# Tuning an antibody against a Skermanella PAS domain-containing protein

The target is a PAS domain-containing protein from the bacterium Skermanella, and the binder is an antibody Fv. The modelled site spans a helical stretch of the target, the neighbouring β-strands and loops that include the N-terminal segment.

Target sequence: MPRRLDIDPAEFPVPLPNLLLLNILDGKPWFTYRVAGAKLSWLYRRPLTGQPLGEGMPEPERTELIAGAMSVASSGMPGYRRGDLGWCGRDYLDFEELLLPLAGADGGTAMILGIMMISDPQGKDC

Starting antibody: VH: QVQLVQSGAEVKKPGASVKVSCKASGYDFSTLVINWMRQAPGQGLEWMGWILDFFGLTTYADKFQGRVTFTLDTSISTAYMELSRLRSDDTAVYYCARGLNYISRNGKDYWGQGTLVTVSS VL: DVVMTQSPLSLPVTLGQPASISCRSSQSLVQILGLNFLHWYLQKPGQSPQLLIYLASNRYSGVPDRFSGSGSGTDFTLKISRVEAEDVGVYYCMQILQAPPTFGQGTKLEIK

All structures and binding effects described here are computed predictions, not laboratory measurements. Residues are numbered sequentially along each chain, without a standard antibody scheme. Each variant is built on the running best, initially the starting antibody, and compared with it.

## 1. Heavy-chain F29M

Heavy-chain F29, in CDR-H1, lies against the target's strands at Y80, E96, E97, L98, I115 and M117. Methionine is predicted to be tolerated, with no clear gain. It reaches the same residues and adds a hydrogen bond from its backbone to target E96, suggesting that another large nonpolar side chain can cover this patch. The running best keeps phenylalanine.

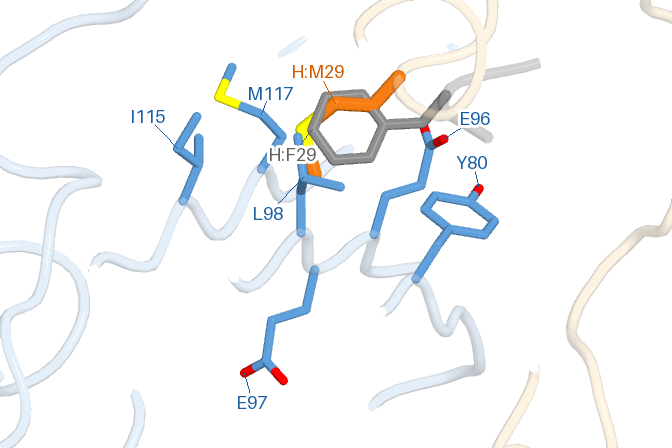
Heavy-chain F29M, with the old side chain gray, the new one orange and target Y80, E96, E97, L98, I115 and M117 blue. Only one of the repeated predictions is pictured each time, with dashes for its possible hydrogen bonds; the description keeps to bonds found in a majority of the models.

## 2. Heavy-chain I103F

In CDR-H3, heavy-chain I103 rests on target G68 and G79. The mutation to phenylalanine is expected to make little difference. The ring keeps both contacts and extends to target Y80 and R81. Glycines lack side chains and probably leave room for it, but a wider contact need not be a better one. The mutation is not kept.

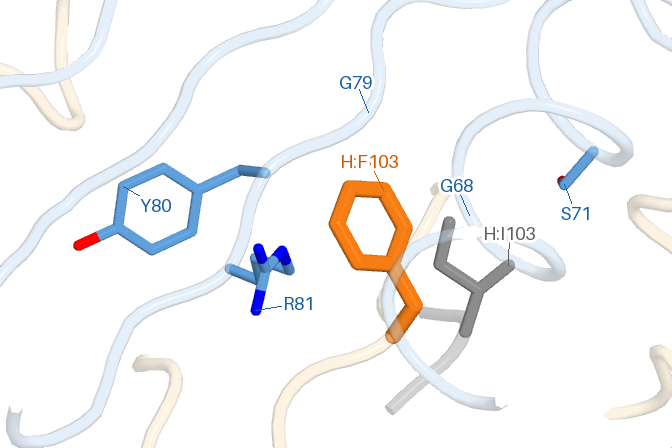
Heavy-chain I103F with target G68, S71, G79, Y80 and R81.

## 3. Light-chain I32L and I96L

Light-chain I32, in CDR-L1, touches target W30 and M70, while light-chain I96, in CDR-L3, grazes target S71 and S75. With leucine at both positions, predicted binding is about the same. Light-chain L32 keeps its partners and L96 meets target M77. Rebranching these side chains preserves their size and nonpolar character, which may explain the even result. Neither mutation is retained.

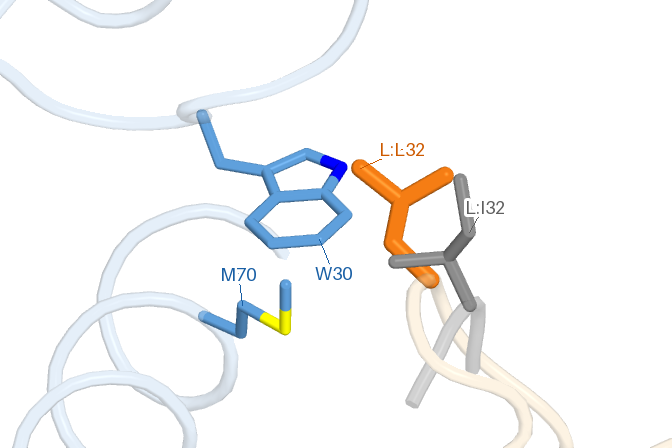
Light-chain I32L beside target W30 and M70.

## 4. Heavy-chain K108Y and light-chain L33F

Heavy-chain K108, in CDR-H3, sits near another positive charge, target R82. Light-chain L33, in CDR-L1, nestles against target W30, I66, A67 and M70. Together the mutations are predicted to weaken binding severely, and no reliable bound arrangement emerges. An aromatic ring may crowd either site, but the harm cannot be assigned to one mutation. Both are dropped.

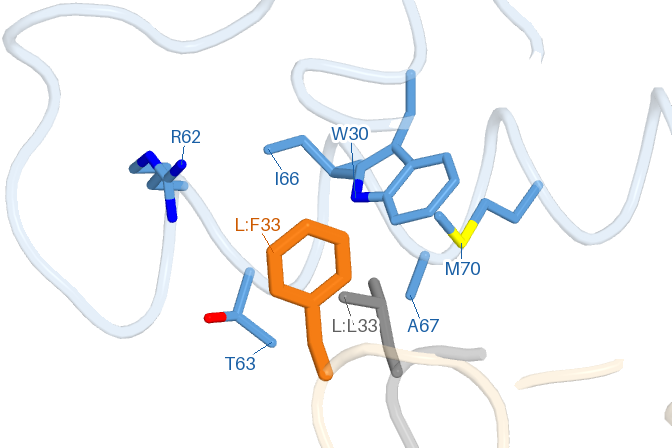
Light-chain L33F with target W30, R62, T63, I66, A67 and M70.

## 5. Heavy-chain R105S

Heavy-chain R105, in CDR-H3, forms a salt bridge with target E64. Shortening it to serine is expected neither to help nor to hurt. Serine makes no lasting contact with the target, so the bridge seems to contribute little in this design, perhaps because pairing charges means giving up their interactions with water. Arginine stays.

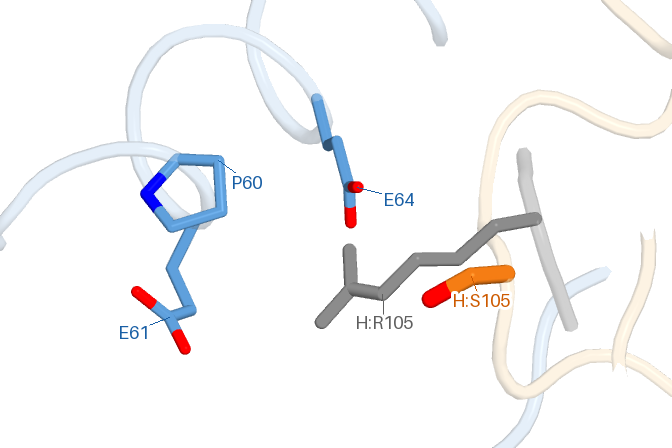
Heavy-chain R105S near target P60, E61 and E64.

## 6. Heavy-chain Y102R

Heavy-chain Y102, also in CDR-H3, has no consistent partner on the target. Arginine here is predicted to strengthen binding, and the variant becomes the running best. The new residue only brushes target Y80, while the backbone of light-chain I96 gains a hydrogen bond to target S71. These small changes do not readily explain the gain.

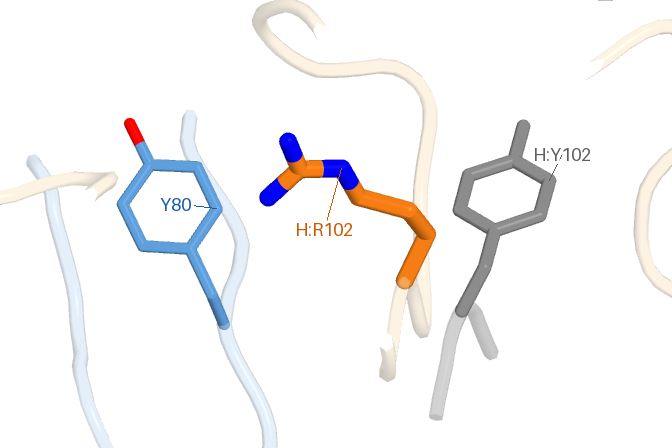
Heavy-chain Y102R beside target Y80.

## 7. Heavy-chain F29R

In the running best, heavy-chain F29 covers target E96, E97, L98, I115 and M117. The arginine variant is expected to be a much weaker binder and is set aside. It cannot be placed on the target with confidence. Despite the nearby glutamates, the leucine, isoleucine and methionine probably make this patch a costly place to bury a charge.

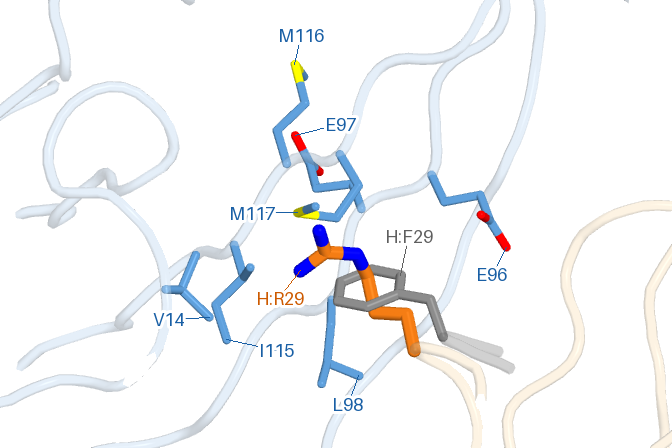
Heavy-chain F29R, overlaid on the earlier design's pose, with target residues including E96, L98, I115 and M117.

## 8. Heavy-chain T59M and light-chain I32M

Heavy-chain T59, in CDR-H2, touches target M1 and hydrogen-bonds to its backbone, while light-chain I32 contacts target M70. Methionine at both positions is expected to hurt, so neither is kept. Light-chain M32 touches target W30 and M70, but heavy-chain M59 merely skims target G76. Losing the threonine hydroxyl is a plausible cause, although the paired mutations leave this unresolved.

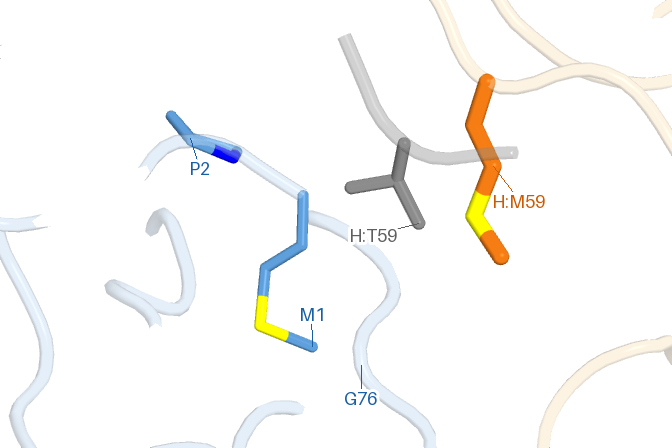
Heavy-chain T59M with target M1, P2 and G76.

## 9. Heavy-chain S30L and light-chain L33V

Heavy-chain S30, in CDR-H1, lies against target Y80, and light-chain L33 meets target W30, T63, I66, A67 and M70. The pair of mutations is predicted to be highly damaging and is discarded. The modelled complex is too uncertain to supply new contacts. Leucine may be too bulky for the serine's place, or β-branched valine may fit poorly against the target helix.

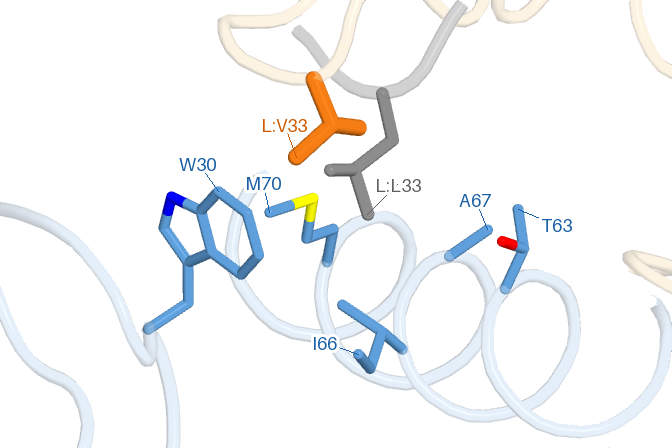
Light-chain L33V with target W30, T63, I66, A67 and M70.

## 10. Heavy-chain L52F and light-chain L33P

Heavy-chain L52, in CDR-H2, touches target L100, while light-chain L33 rests on target W30, T63, I66, A67 and M70. This combination is predicted to be advantageous, and both mutations enter the running best.

Heavy-chain F52 reaches target F12, L100 and I115, whereas light-chain P33 has no persistent target contact. The larger ring plausibly fills a nonpolar space, and proline may stiffen its loop, but neither can be credited alone. The contacts of light-chain L33 are evidently dispensable in this combination.

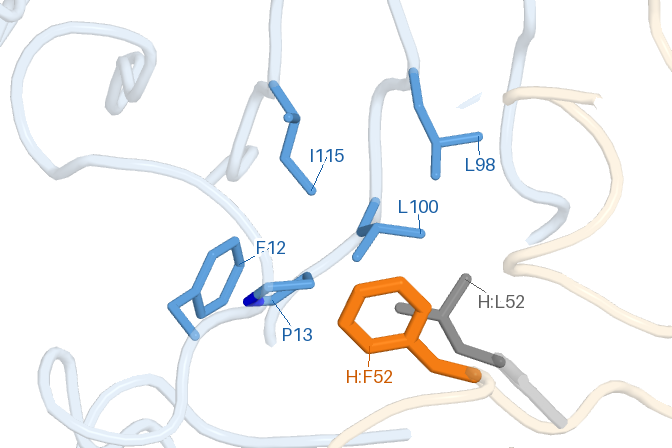
Heavy-chain L52F among target F12, P13, L98, L100 and I115.

## 11. Heavy-chain N101D

Heavy-chain N101, in CDR-H3, contacts target M77 and G79 and hydrogen-bonds to target S71 and the M77 backbone. Its own backbone pairs with that of target Y80. Aspartate is predicted to weaken binding greatly, leaving only a glancing contact with target Y80. Though similar in shape, it swaps a hydrogen-bond donor for a negative charge, which probably does not suit this close-fitting site. Asparagine remains.

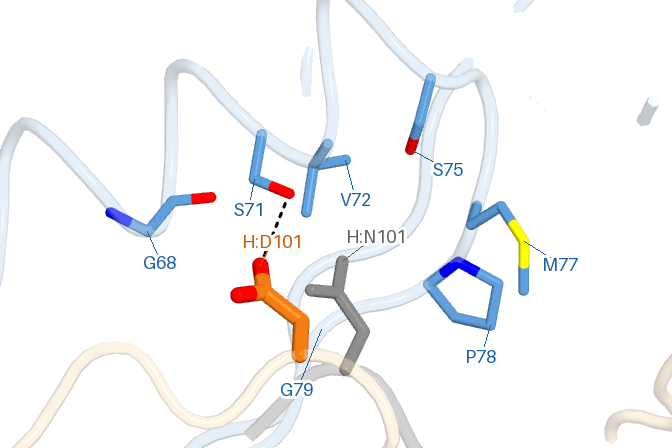
Heavy-chain N101D with target residues including S71, M77, P78 and G79.

## 12. Light-chain F37I

The ring of light-chain F37, in CDR-L1, lies across A67, M70 and S71 of the target helix. Isoleucine is expected to hurt considerably and is not adopted. It scarcely reaches target S71, and heavy-chain N101 and R102 lose contacts with target Y80. A broad ring may both cover the helix and help hold CDR-H3 in position.

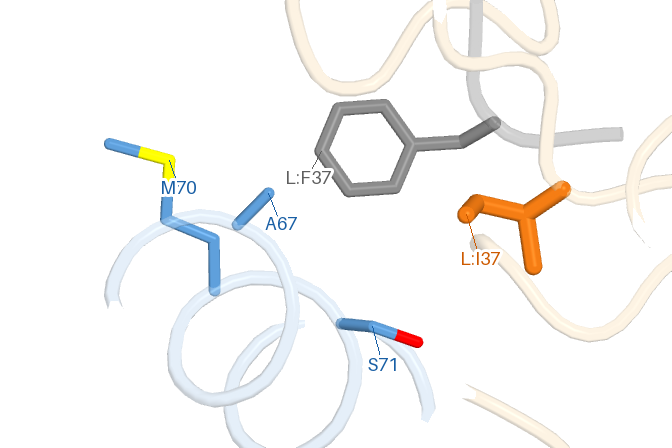
Light-chain F37I against target A67, M70 and S71.

## 13. Heavy-chain F29E

Heavy-chain F29 still sits on target E96, E97, L98, I115 and M117. With glutamate there, the antibody is expected to be a far weaker binder. The new residue finds no stable partner, probably because its charge suits neither the nonpolar patch nor the target's glutamates. The running best is unchanged.

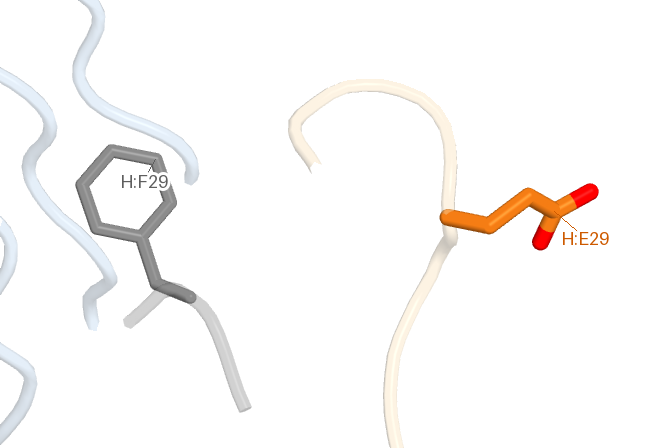
Heavy-chain F29E, with the old binder overlaid on the new pose and no target residue close enough to draw.

## 14. Heavy-chain S104F

Heavy-chain S104, in CDR-H3, touches target R81 and hydrogen-bonds to the backbone of target R82. Phenylalanine is predicted to be damaging, so serine stays. The ring contacts target E64, L65 and R81, but the serine's hydrogen bond disappears, as does the backbone bond between heavy-chain N101 and target Y80. The added surface apparently fails to repay these losses.

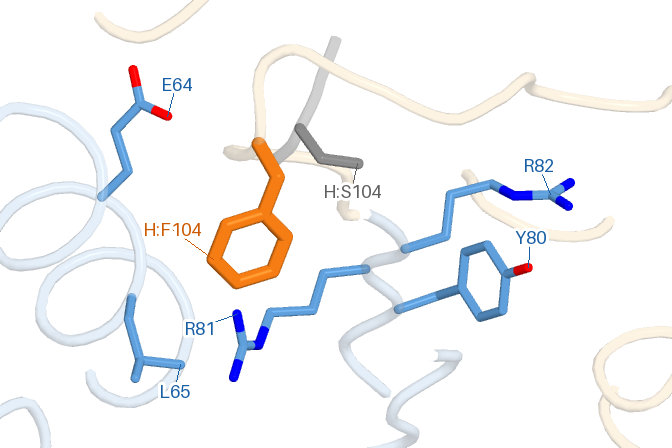
Heavy-chain S104F with target E64, L65, Y80, R81 and R82.

## 15. Heavy-chain N101V and I103L

Heavy-chain N101 hydrogen-bonds with target S71, M77 and Y80, and heavy-chain I103 leans on target E64, A67 and G68. The double mutation is predicted to weaken binding sharply and is not carried forward. Valine touches target S71, V72 and M77 without hydrogen bonding, and leucine retains only target G68. Loss of the amide is the likelier cause, given heavy-chain N101D, though the leucine may contribute.

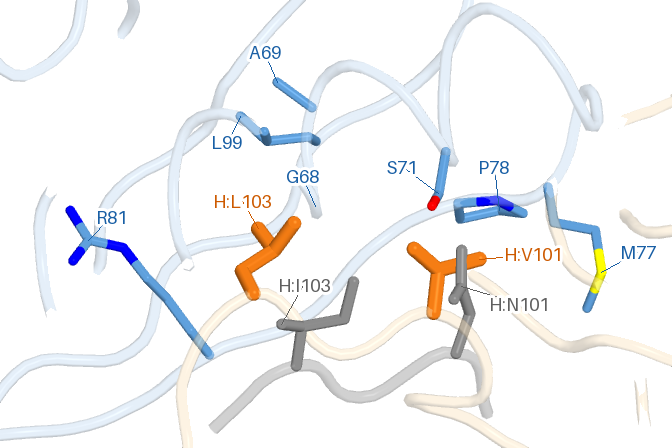
Heavy-chain N101V and I103L with target residues including G68, S71, M77 and P78.

## 16. Heavy-chain F29H and R102F

Heavy-chain F29 occupies its patch around target L98, I115 and M117, while heavy-chain R102 now rests on target Y80. This variant is expected to be a weaker binder and is left behind. Histidine hydrogen-bonds to target E96 and keeps M117 but loses E97, L98 and I115. The new phenylalanine hardly meets target Y80. Reduced nonpolar coverage, the missing arginine or both could be responsible.

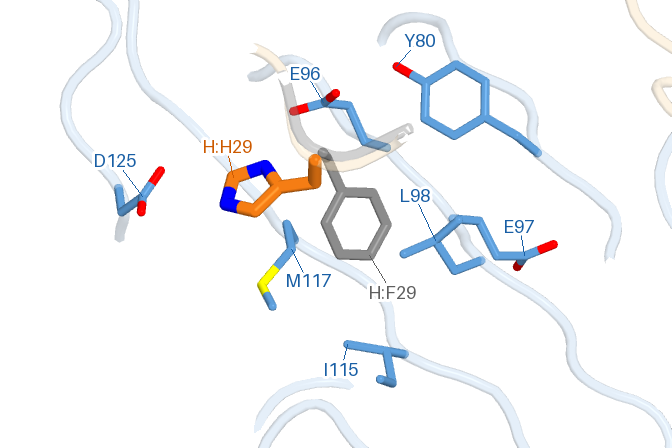
Heavy-chain F29H with target residues including E96, L98, I115 and M117.

## 17. Heavy-chain D28T

Heavy-chain D28, in CDR-H1, holds its negative charge close to that of target E96. Threonine is expected to help and joins the running best. It hydrogen-bonds to target E96 through both side chain and backbone, and touches target G123. The antibody also settles differently, bringing heavy-chain V2 against target R82 and heavy-chain Y27 against target Y80, while heavy-chain W50 gives up some contacts. Replacing repulsion with hydrogen bonding probably lets CDR-H1 fit more closely.

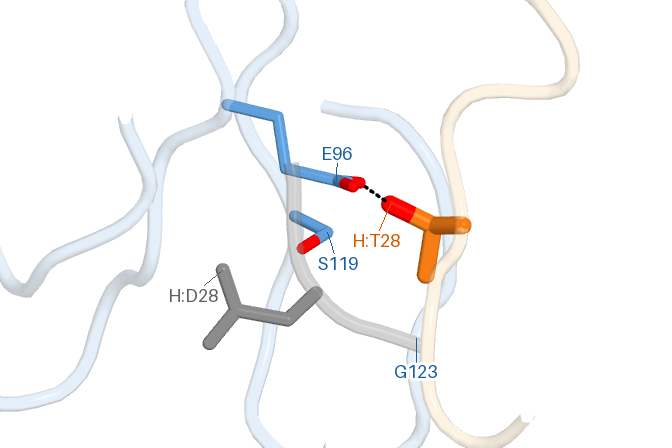
Heavy-chain D28T, with the old binder overlaid on the new pose, beside target E96, S119 and G123.

## The final design

The best design overall is variant 17, which carries heavy-chain D28T, L52F and Y102R together with light-chain L33P. It is expected to be a much stronger binder than the starting antibody, and its interface is modelled with confidence.

Final sequence: VH: QVQLVQSGAEVKKPGASVKVSCKASGYTFSTLVINWMRQAPGQGLEWMGWIFDFFGLTTYADKFQGRVTFTLDTSISTAYMELSRLRSDDTAVYYCARGLNRISRNGKDYWGQGTLVTVSS VL: DVVMTQSPLSLPVTLGQPASISCRSSQSLVQIPGLNFLHWYLQKPGQSPQLLIYLASNRYSGVPDRFSGSGSGTDFTLKISRVEAEDVGVYYCMQILQAPPTFGQGTKLEIK

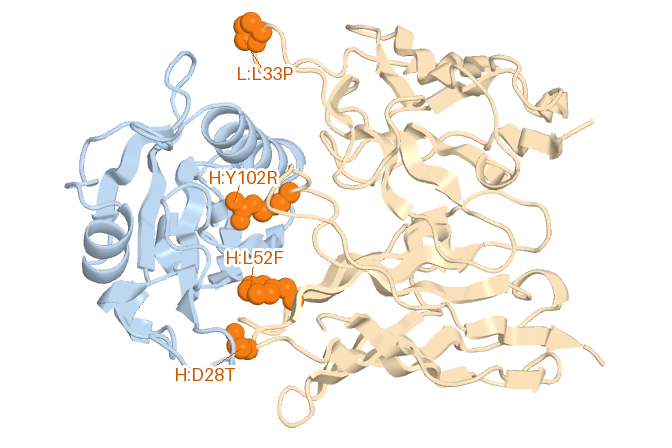
The whole final complex, with the target pale blue, the binder pale orange and side chains that differ from the start as orange spheres.

## What this target wants from a binder

On the target's strands, the predictions favor large nonpolar side chains. Phenylalanine or methionine suits heavy-chain position 29, over target L98, I115 and M117. Heavy-chain F52 ends up against target P78, L98 and L100, although its benefit is seen only together with light-chain L33P. On the helix, they favor the aromatic ring of light-chain F37 across target A67, M70 and S71.

Around these patches, the predictions favor specific polar groups. Heavy-chain T28 offers a neutral hydrogen-bond donor to target E96, heavy-chain N101 presents an amide to the target backbone at M77 and P78, and serine is preferred to phenylalanine at heavy-chain position 104. Arginine suits heavy-chain position 102, where it forms a salt bridge with target E97 in the final model, a contact absent when it is first introduced.

The predictions argue against either charge at heavy-chain position 29, an acidic residue facing target E96, loss of the amide at heavy-chain position 101 and a smaller, branched side chain at light-chain position 37. Extra bulk alone brings no dependable predicted gain, especially where it costs a hydrogen bond.